# A minibinder against a Rhodococcus HNH endonuclease

The starting design is a 92-residue minibinder that lays its third strand along a target strand, with its first helix packed alongside and its N-terminal region reaching a neighboring patch. The target is an HNH endonuclease from Rhodococcus, possibly just one domain of it.

Target: MSNRPIICSICLKALDSKLDEDGVTYIHGEQHGDLGHQPDPIEAPADWRGACDFCSTDQAAWELPAKTFTAINNHISAENWAACNTCAALIEKNQWNALVRRVKAQYLEKHPGLFPTDIAALETQLKTLYRDLRKNITGGMTPL

Starting binder: MNYQVYKFENGKLRLLFINAEPLLKKVPVTRREIEKVLKEASEVLEKNPIAYVRKRGRIIYFIKYKDAIYIFASPSDVSEEEAKRILEKFFQ

The predicted pose of the binder on its target:
């Protein structure tokens, strides 16, 4: 409750902060690139849901119930996943390959310098991660 | 950058450091969230030098050093390399 993050009121993304002699300055995270607006900091409202666990871009809107599991490499998948409207629609239609393509495309937009081998590795990792997630889904999606 | 550093040693989770906004009470990642995954983190760290949880744009990294697990938690999606550089300052 008292630990709600500071977000930008314009794009609803969590803001980072830096402390200097003039106080706290809120900035967009570098991972987001150029968002075309200055940060407008507010405390996240109670209905703010954070970023989609699939695409990391859009705001989460749905909860996919899942057990905790150890994913490939060093990734721990902690309990339920949150999905935005677009990712949730793909999951409802059982279109997991389309979901991989969507998430890959959005990642490449944010990281335009990746080599082809890195891109192939990303795709393989996403397919493996989502295969493991599907084994651990415990129910249907519900609204957040 | 907002983050917390924890140390898990001898079954106890200790907060070592908070780098947080002066205008807010606390960093949004809680001790309870870390405790929920410590078993899985310990298991991953048997085979990997680092483990992580990413949830709703937040990140937690776990690194084993000697007999302890050091934990970096941030409300931002901080890179593994940056988290390691920060955590290494706390290794004893």
């Amino acid at each position: 409750m008292s630990n709600r993050p500071i977000i930008c009121s314009i794009c609803l993304k969590a803001l980072d902060s830096k402390l200097d002699e003039d106080g706290v300055t809120y900035i967009h995270g570098e991972q987001h690139g150029d968002l075309g607006h200055q940060p407008d900091p507010i405390e996240a409202p109670a209905d703010w849901r954070g970023a989609c666990d699939f695409c990391s871009t859009d705001q989460a809107a749905w909860e996919l119930p899942a057990k905790t599991f150890t994913a490939i490499n060093n990734h721990i998948s902690a309990e339920n996943w949150a999905a935005c409207n677009t990712c949730a629609a793909l999951i409802e239609k059982n279109q997991w390959n389309a979901l991989v393509r969507r998430v890959k495309a959005q990642y490449l937009e944010k990281h335009p310098g990746l080599f082809p081998t890195d891109i192939a590795a990303l795709e393989t990792q996403l397919k493996t991660l989502y295969r493991d997630l599907r084994k651990n889904i415990t129910g249907g999606m519900t609204p957040l | 950058m907002n983050y917390q550093v924890y140390k898990f040693e001898n079954g106890k989770l200790r907060l070592l450091f908070i780098n947080a906004e002066p205008l807010l009470k606390k960093v949004p990642v809680t001790r309870r969230e870390i405790e929920k995954v410590l078993k899985e983190a310990s298991e991953v760290l048997e085979k990997n030098p680092i483990a992580y949880v990413r949830k709703r744009g937040r990140i937690i990294y776990f690194i084993k050093y000697k007999d302890a697990i050091y934990i970096f938690a941030s409300p931002s999606d901080v890179s593994e390399e940056e988290a390691k550089r920060i955590l290494e300052k706390f290794f004893q």

All structures and binding effects here are computed predictions, not measurements. Every change is in the binder, and each trial builds on the running best.

## The first helix and the loop after strand 3

Trial 1: for the p.Pro22Gln and p.Lys36Tyr variant, binding to the target is predicted to deteriorate. Gln22 loses proline's packing on target Val24, while Tyr36 replaces a salt bridge to target Glu79 with a hydrogen bond and packing. The pose shifts and binder Val37 leaves target Ile76. Either change could be responsible, and neither is kept.

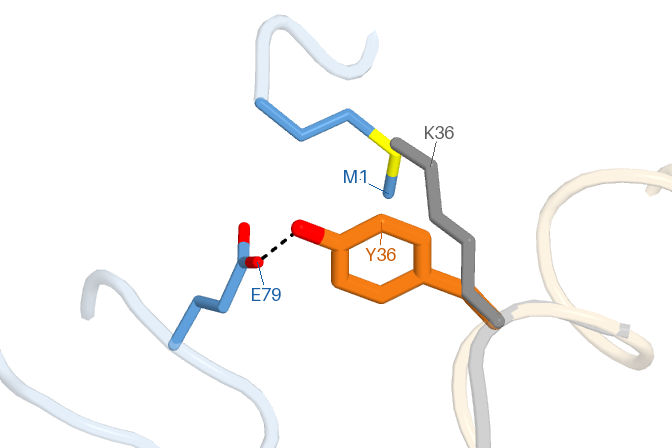
p.Lys36Tyr near target Met1 and Glu79, with the old binder laid onto the new pose; in close-ups, old side chains are gray, new ones orange and target residues blue. Each close-up shows one of several predicted models, with close polar atoms joined by dashes; the description keeps to bonds found in a majority of the models.

Trial 2: looking at p.Arg56Met, the predicted binding verdict is favorable. This loop residue gives up a hydrogen bond to target Arg49's backbone and packing on target Leu144. Methionine keeps the backbone bonds to target Ala51 and Asp53, still packs on target Gly50 and Ala82, and adds target Ala60. These small nonpolar residues plausibly prefer a flexible, uncharged partner. Met56 carries forward.

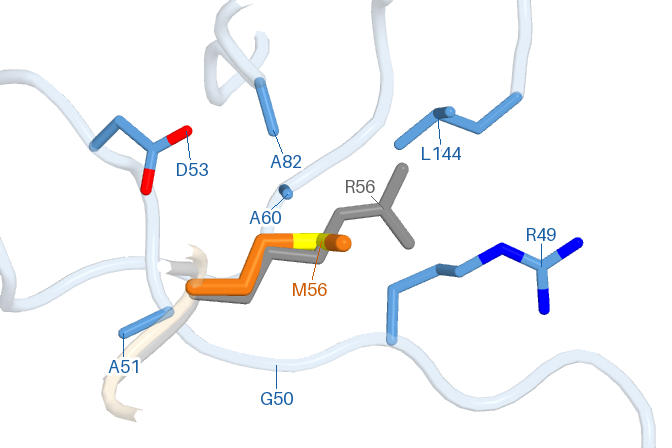
p.Arg56Met among target Gly50, Ala51, Asp53, Ala60 and Ala82.

## Contacts around the target's N-terminal region

Trial 3: relative to the running best, the combination of p.Lys26Arg, p.Ser76Thr, p.Asp77Glu and p.Glu82Lys is predicted to bind far better. Lys26 only grazed target Asn3, whereas Arg26 lies against target Pro5 and Ile6. Thr76 trades serine's hydrogen bond to target Asp16 for packing on target Ala14 and Leu15. Previously unengaged positions join in: Glu77 meets target Gln31, and Lys82 forms a salt bridge with target Glu30. The broader footprint may explain the gain, though no change is isolated. All four carry forward.

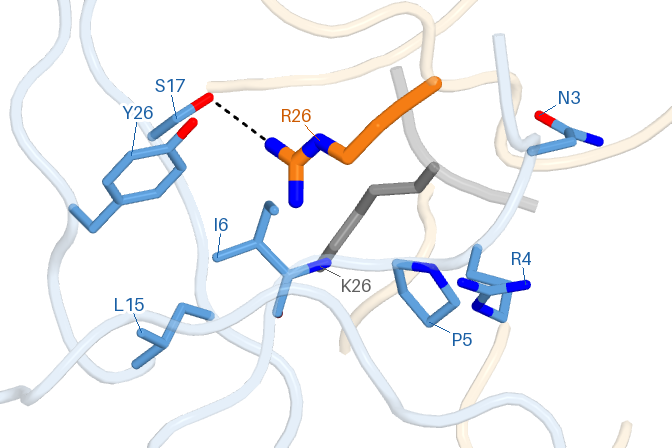
p.Lys26Arg beside target Asn3, Arg4, Pro5 and Ile6.

Trial 4: introduced into the running best, p.Leu23Ala produces essentially no net change in predicted binding. This loop leucine had no steady contact and alanine merely brushes target Tyr26, so little seems at stake. Leu23 stays.

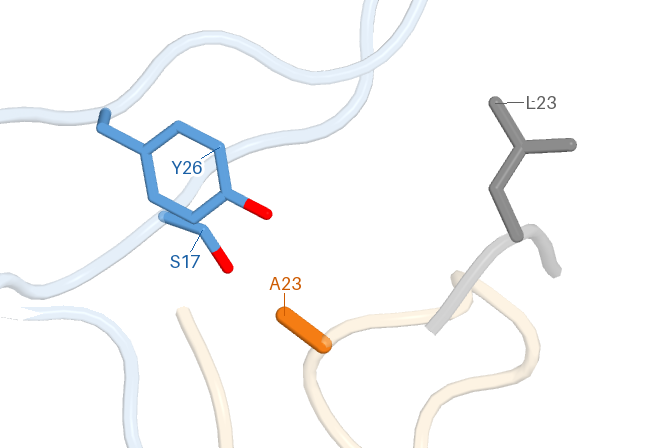
p.Leu23Ala near target Ser17 and Tyr26, with the old binder laid onto the new pose.

## The strand pairing and its flanks

Trial 5: for the variant with p.Leu24Tyr, p.Val44Leu, p.Ile50Tyr and p.Glu77Asn, modelled binding deteriorates sharply. Tyr24 remains marginal, Leu44 adds packing on target Ile76, and Tyr50 adds packing on target Asn74. However, Asn77 loses the backbone hydrogen bond with target Gln31, and binder Glu40, Arg54 and Lys55 lose contacts with target Thr70, Ser56 and Asp53, respectively. Those losses may outweigh the added packing. The set is dropped.

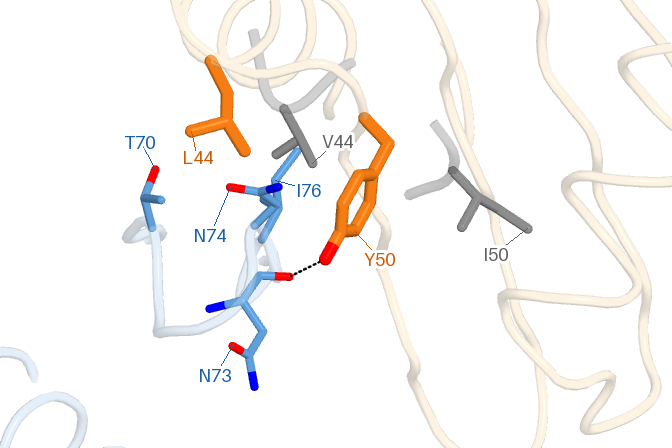
p.Val44Leu and p.Ile50Tyr by target Thr70, Asn73, Asn74 and Ile76.

Trial 6: looking at p.Arg54Asn, p.Lys55Arg, p.Met56Leu and p.Lys82Phe together, the predicted verdict is strongly unfavorable. The original residues supplied Arg54's hydrogen bond to target Ser56, Met56's nonpolar packing, and salt bridges from Lys55 and Lys82 to target Asp53 and Glu30. The variant cannot be placed reliably, so its contacts offer no explanation. It is discarded.

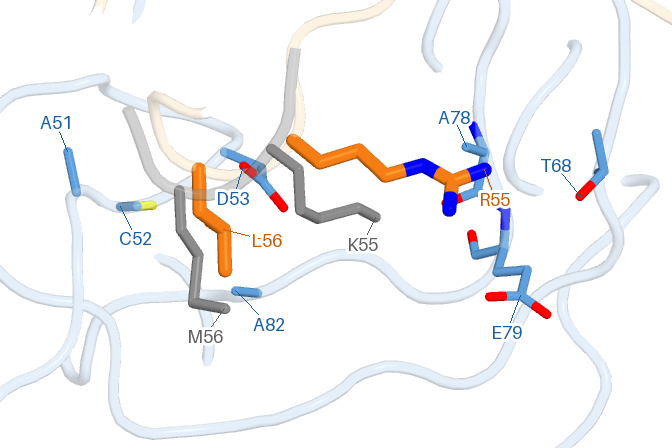
p.Met56Leu and p.Lys55Arg near target Ala51, Asp53, Glu79 and Ala82, with the variant laid onto the earlier pose.

Trial 7: relative to the running best, p.Glu40Tyr with p.Val44Ile is predicted to bind better. Both sit on the first helix. Tyr40 keeps glutamate's packing on target Thr68 and Ile76 but leaves target Thr70, while Ile44 retains target Thr70 and Asn74 and extends to target Ile76. Binder Asn48 gains a hydrogen bond to target Asn74, although Lys55 loses its salt bridge. Replacing a charge with a ring and enlarging the valine plausibly covers this uncharged surface better. Both carry forward.

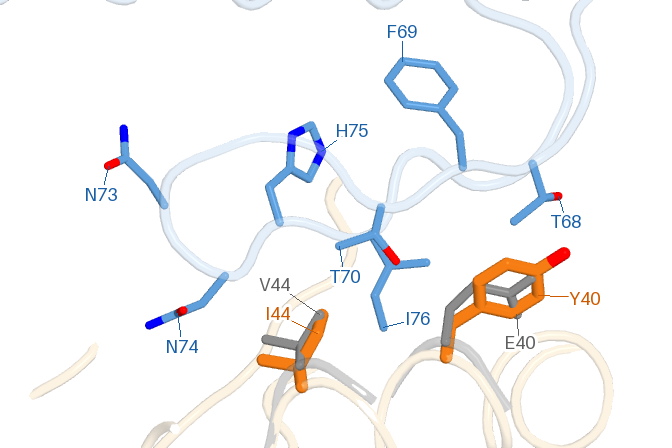
p.Glu40Tyr and p.Val44Ile against target Thr68, Thr70, Asn74 and Ile76.

Trial 8: introduced into the running best, p.Val29Ile and p.Ala51Tyr produce a large predicted loss in binding. Val29 had no steady contact, and Ala51, on strand 3, lightly touched target Asn74 and Ile76. No dependable pose emerges. Tyrosine might crowd the strand pairing, but that is conjecture, and both changes are dropped.

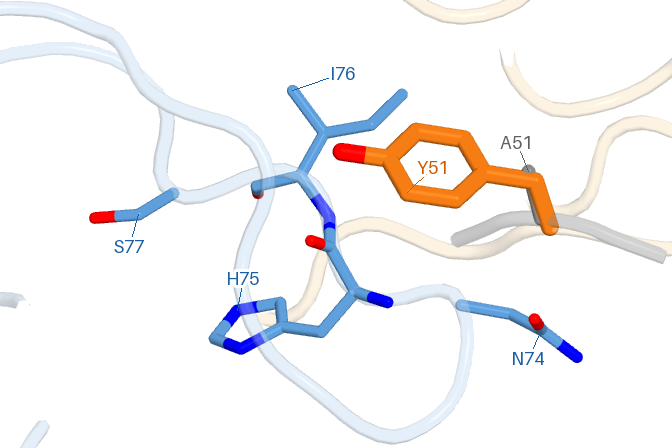
p.Ala51Tyr near target Asn74, His75, Ile76 and Ser77, with the variant laid onto the earlier pose.

Trial 9: for the p.Tyr52Arg variant, binding is expected to deteriorate. Arginine preserves the backbone pairing with target Asn74 and Ile76 and the packing on target His75, and adds a hydrogen bond to target Asn73's backbone. It loses the packing on target Asn74, while binder Phe62 leaves target Ile76 and binder Arg26 leaves target Arg4. The flat ring seems more useful than the extra bond, so Tyr52 stays.

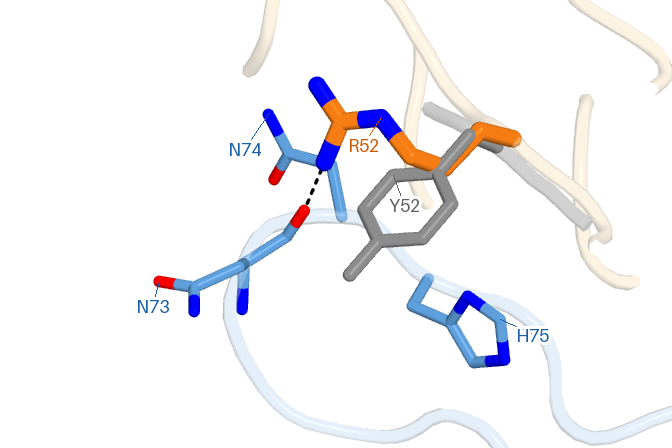
p.Tyr52Arg beside target Asn73, Asn74 and His75.

## The outer loops and the helix face

Trial 10: looking at p.Ala20Arg with p.Gly57Lys, the predicted verdict is strongly unfavorable. Position 20 has no steady contact either way. Gly57 skimmed target Ala51, and lysine adds only glancing contact with target Gln31 and His32. Meanwhile, binder Met1 and Asn2 lose their hold on target Asp16 and Ser17. The loop may need glycine's flexibility, but the local contacts do not explain that loss. Neither change is kept.

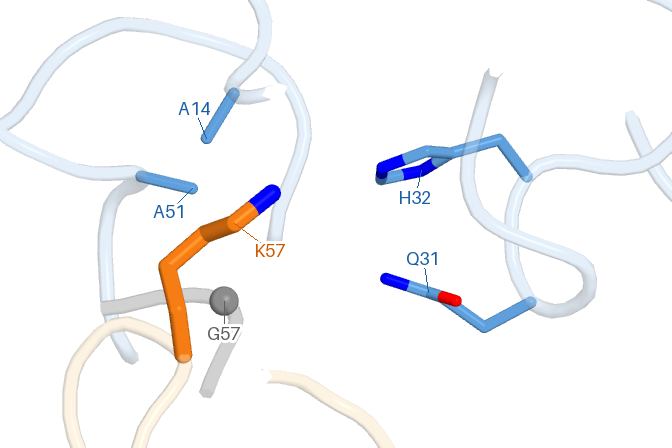
p.Gly57Lys near target Ala14, Gln31, His32 and Ala51.

Trial 11: relative to the running best, the set of p.Leu24Gln, p.Val27Asp, p.Lys36Gly and p.Ala41Gln is predicted to bind far worse. Beforehand, Val27 made a backbone hydrogen bond with target Asn3, Lys36 paired with target Glu79, Ala41 grazed target Ile76, and Leu24 had no steady partner. The new pose is too uncertain to interpret, though glycine necessarily removes the salt bridge and tends to weaken helices. The set is discarded.

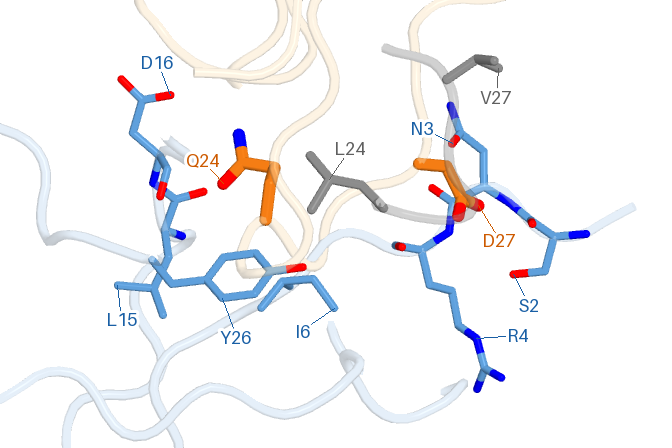
p.Leu24Gln and p.Val27Asp near target Asn3, Arg4, Ile6 and Tyr26, with the variant laid onto the earlier pose.

Trial 12: introduced into the running best, p.Ile44Leu produces about the same predicted binding. Both isomers pack on target Thr70, Asn74 and Ile76, suggesting that nonpolar bulk matters more than branching. This also hints that Leu44 was not the problem in trial 5. Ile44 stays.

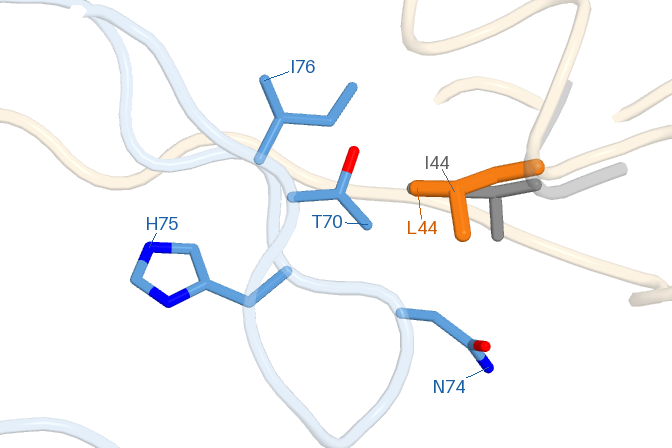
p.Ile44Leu against target Thr70, Asn74, His75 and Ile76.

Trial 13: for the p.Asn2Leu variant, computed binding persists roughly unchanged. Asn2's backbone hydrogen bond with target Asp16 gives way to light contact with target Asp16 and Ser17. Binder Met1 gains a backbone hydrogen bond with target Ser17, which may compensate. Asn2 is retained.

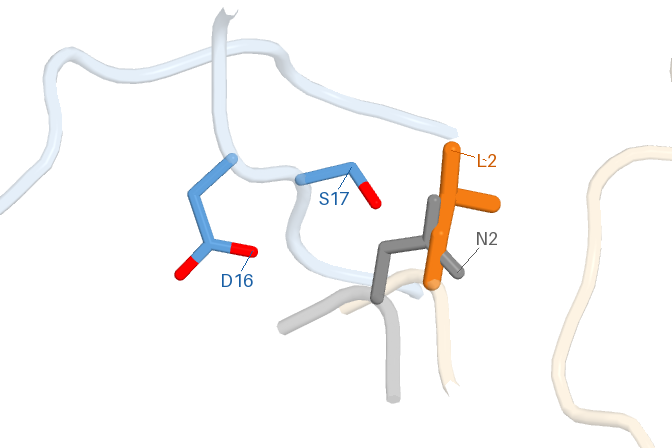
p.Asn2Leu beside target Asp16 and Ser17.

## Across the interface

Trial 14: looking at p.Leu23Tyr, p.Leu24Glu, p.Asn48Asp and p.Met56Phe, the predicted verdict is strongly unfavorable. Tyr23 loosens the packing Leu23 now makes on target Val24, while Glu24 gains a hydrogen bond to target Tyr26. Asp48 loses asparagine's hydrogen bond to target Asn74, perhaps because it cannot donate one. Phe56 adds packing on target Leu144 but loses the backbone pairing with target Ala51. Blame cannot be apportioned, and all are dropped.

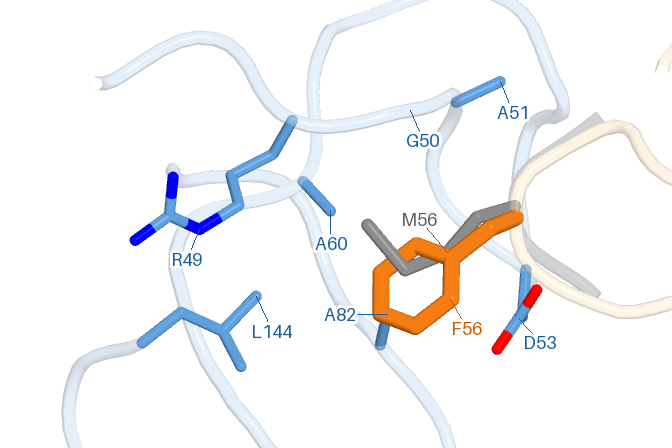
p.Met56Phe among target Gly50, Ala51, Ala60, Ala82 and Leu144.

Trial 15: relative to the running best, the combination of p.Met1Arg, p.Ala41Thr, p.Ile50Met and p.Phe62Leu is expected to bind far worse. Arg1 turns packing on target Asp16 into a salt bridge, and positions 41 and 50 keep their contacts. On strand 4, Leu62 lacks phenylalanine's packing on target Ile76. The pose shifts, with binder Arg54 gaining backbone bonds while binder Asn2 and Arg26 lose hydrogen bonds. Reduced cover on target Ile76 may contribute. None is kept.

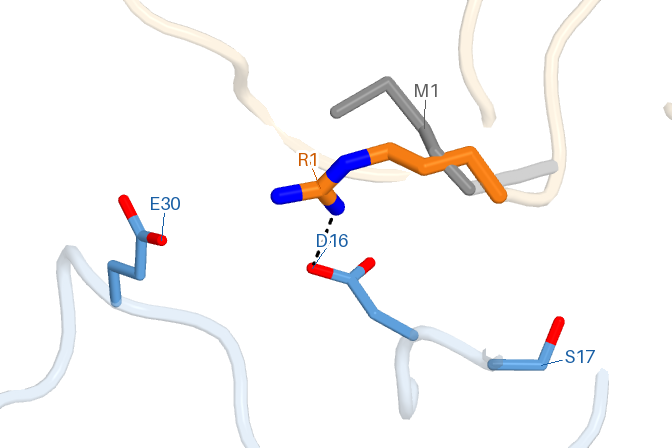
p.Met1Arg near target Asp16, Ser17 and Glu30.

Trial 16: introduced into the running best, p.Tyr40Ile and p.Arg54Phe produce a large predicted loss in binding. The shorter Ile40 still packs on target Ile76 but misses target Thr68. Phe54 cannot reproduce arginine's hydrogen bonds to target Ser56 and the backbone of target Asp53, and only skims them. Either loss could matter, and restoring binder Lys55's salt bridge does not rescue the pair, which is dropped.

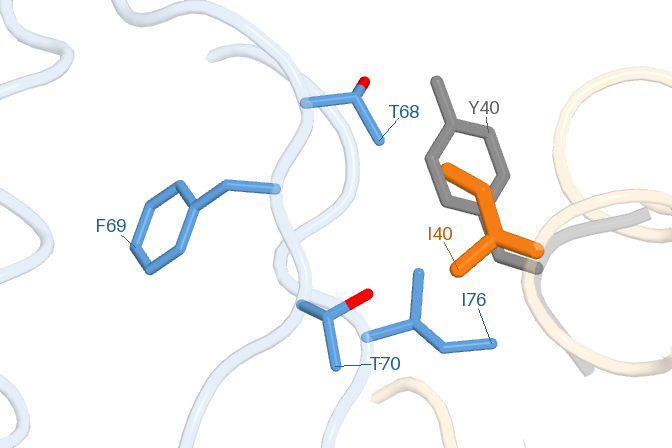
p.Tyr40Ile by target Thr68, Phe69, Thr70 and Ile76.

## The whole interface

The overall best comes from trial 7 and carries p.Lys26Arg, p.Glu40Tyr, p.Val44Ile, p.Arg56Met, p.Ser76Thr, p.Asp77Glu and p.Glu82Lys. It is predicted to bind far better than the start, with a confidently modelled interface, although Glu77 and Lys82 no longer show steady contacts.

Final binder: MNYQVYKFENGKLRLLFINAEPLLKRVPVTRREIEKVLKYASEILEKNPIAYVRKMGRIIYFIKYKDAIYIFASPTEVSEEKAKRILEKFFQ

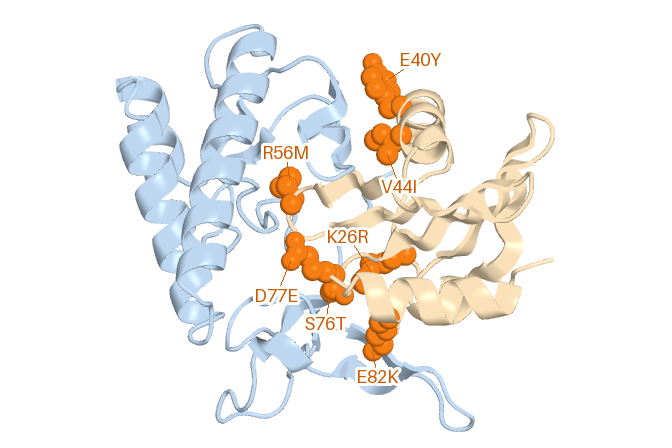
The final complex, with the target pale blue, the binder pale orange and changed side chains as orange spheres.

The predictions favor backbone pairing with target Asn74 and Ile76, with tyrosine rather than arginine at binder position 52. They favor nonpolar cover around target Thr68, Thr70 and Ile76, supplied by binder Val37, Tyr40, Val53, Phe62 and either isoleucine or leucine at 44. At binder position 56, methionine suits the target's glycine and alanine patch better than arginine. Binder positions 2 and 23 appear tolerant.

With less certainty, since these were changed only in groups, the predictions favor binder Arg26 along target Arg4 to Ile6, Lys36 opposite target Glu79, and hydrogen bond donors at 48 and 54. Just as tentatively, they caution against bulk at binder positions 51 and 57, and against gaining a local contact at the cost of established ones elsewhere.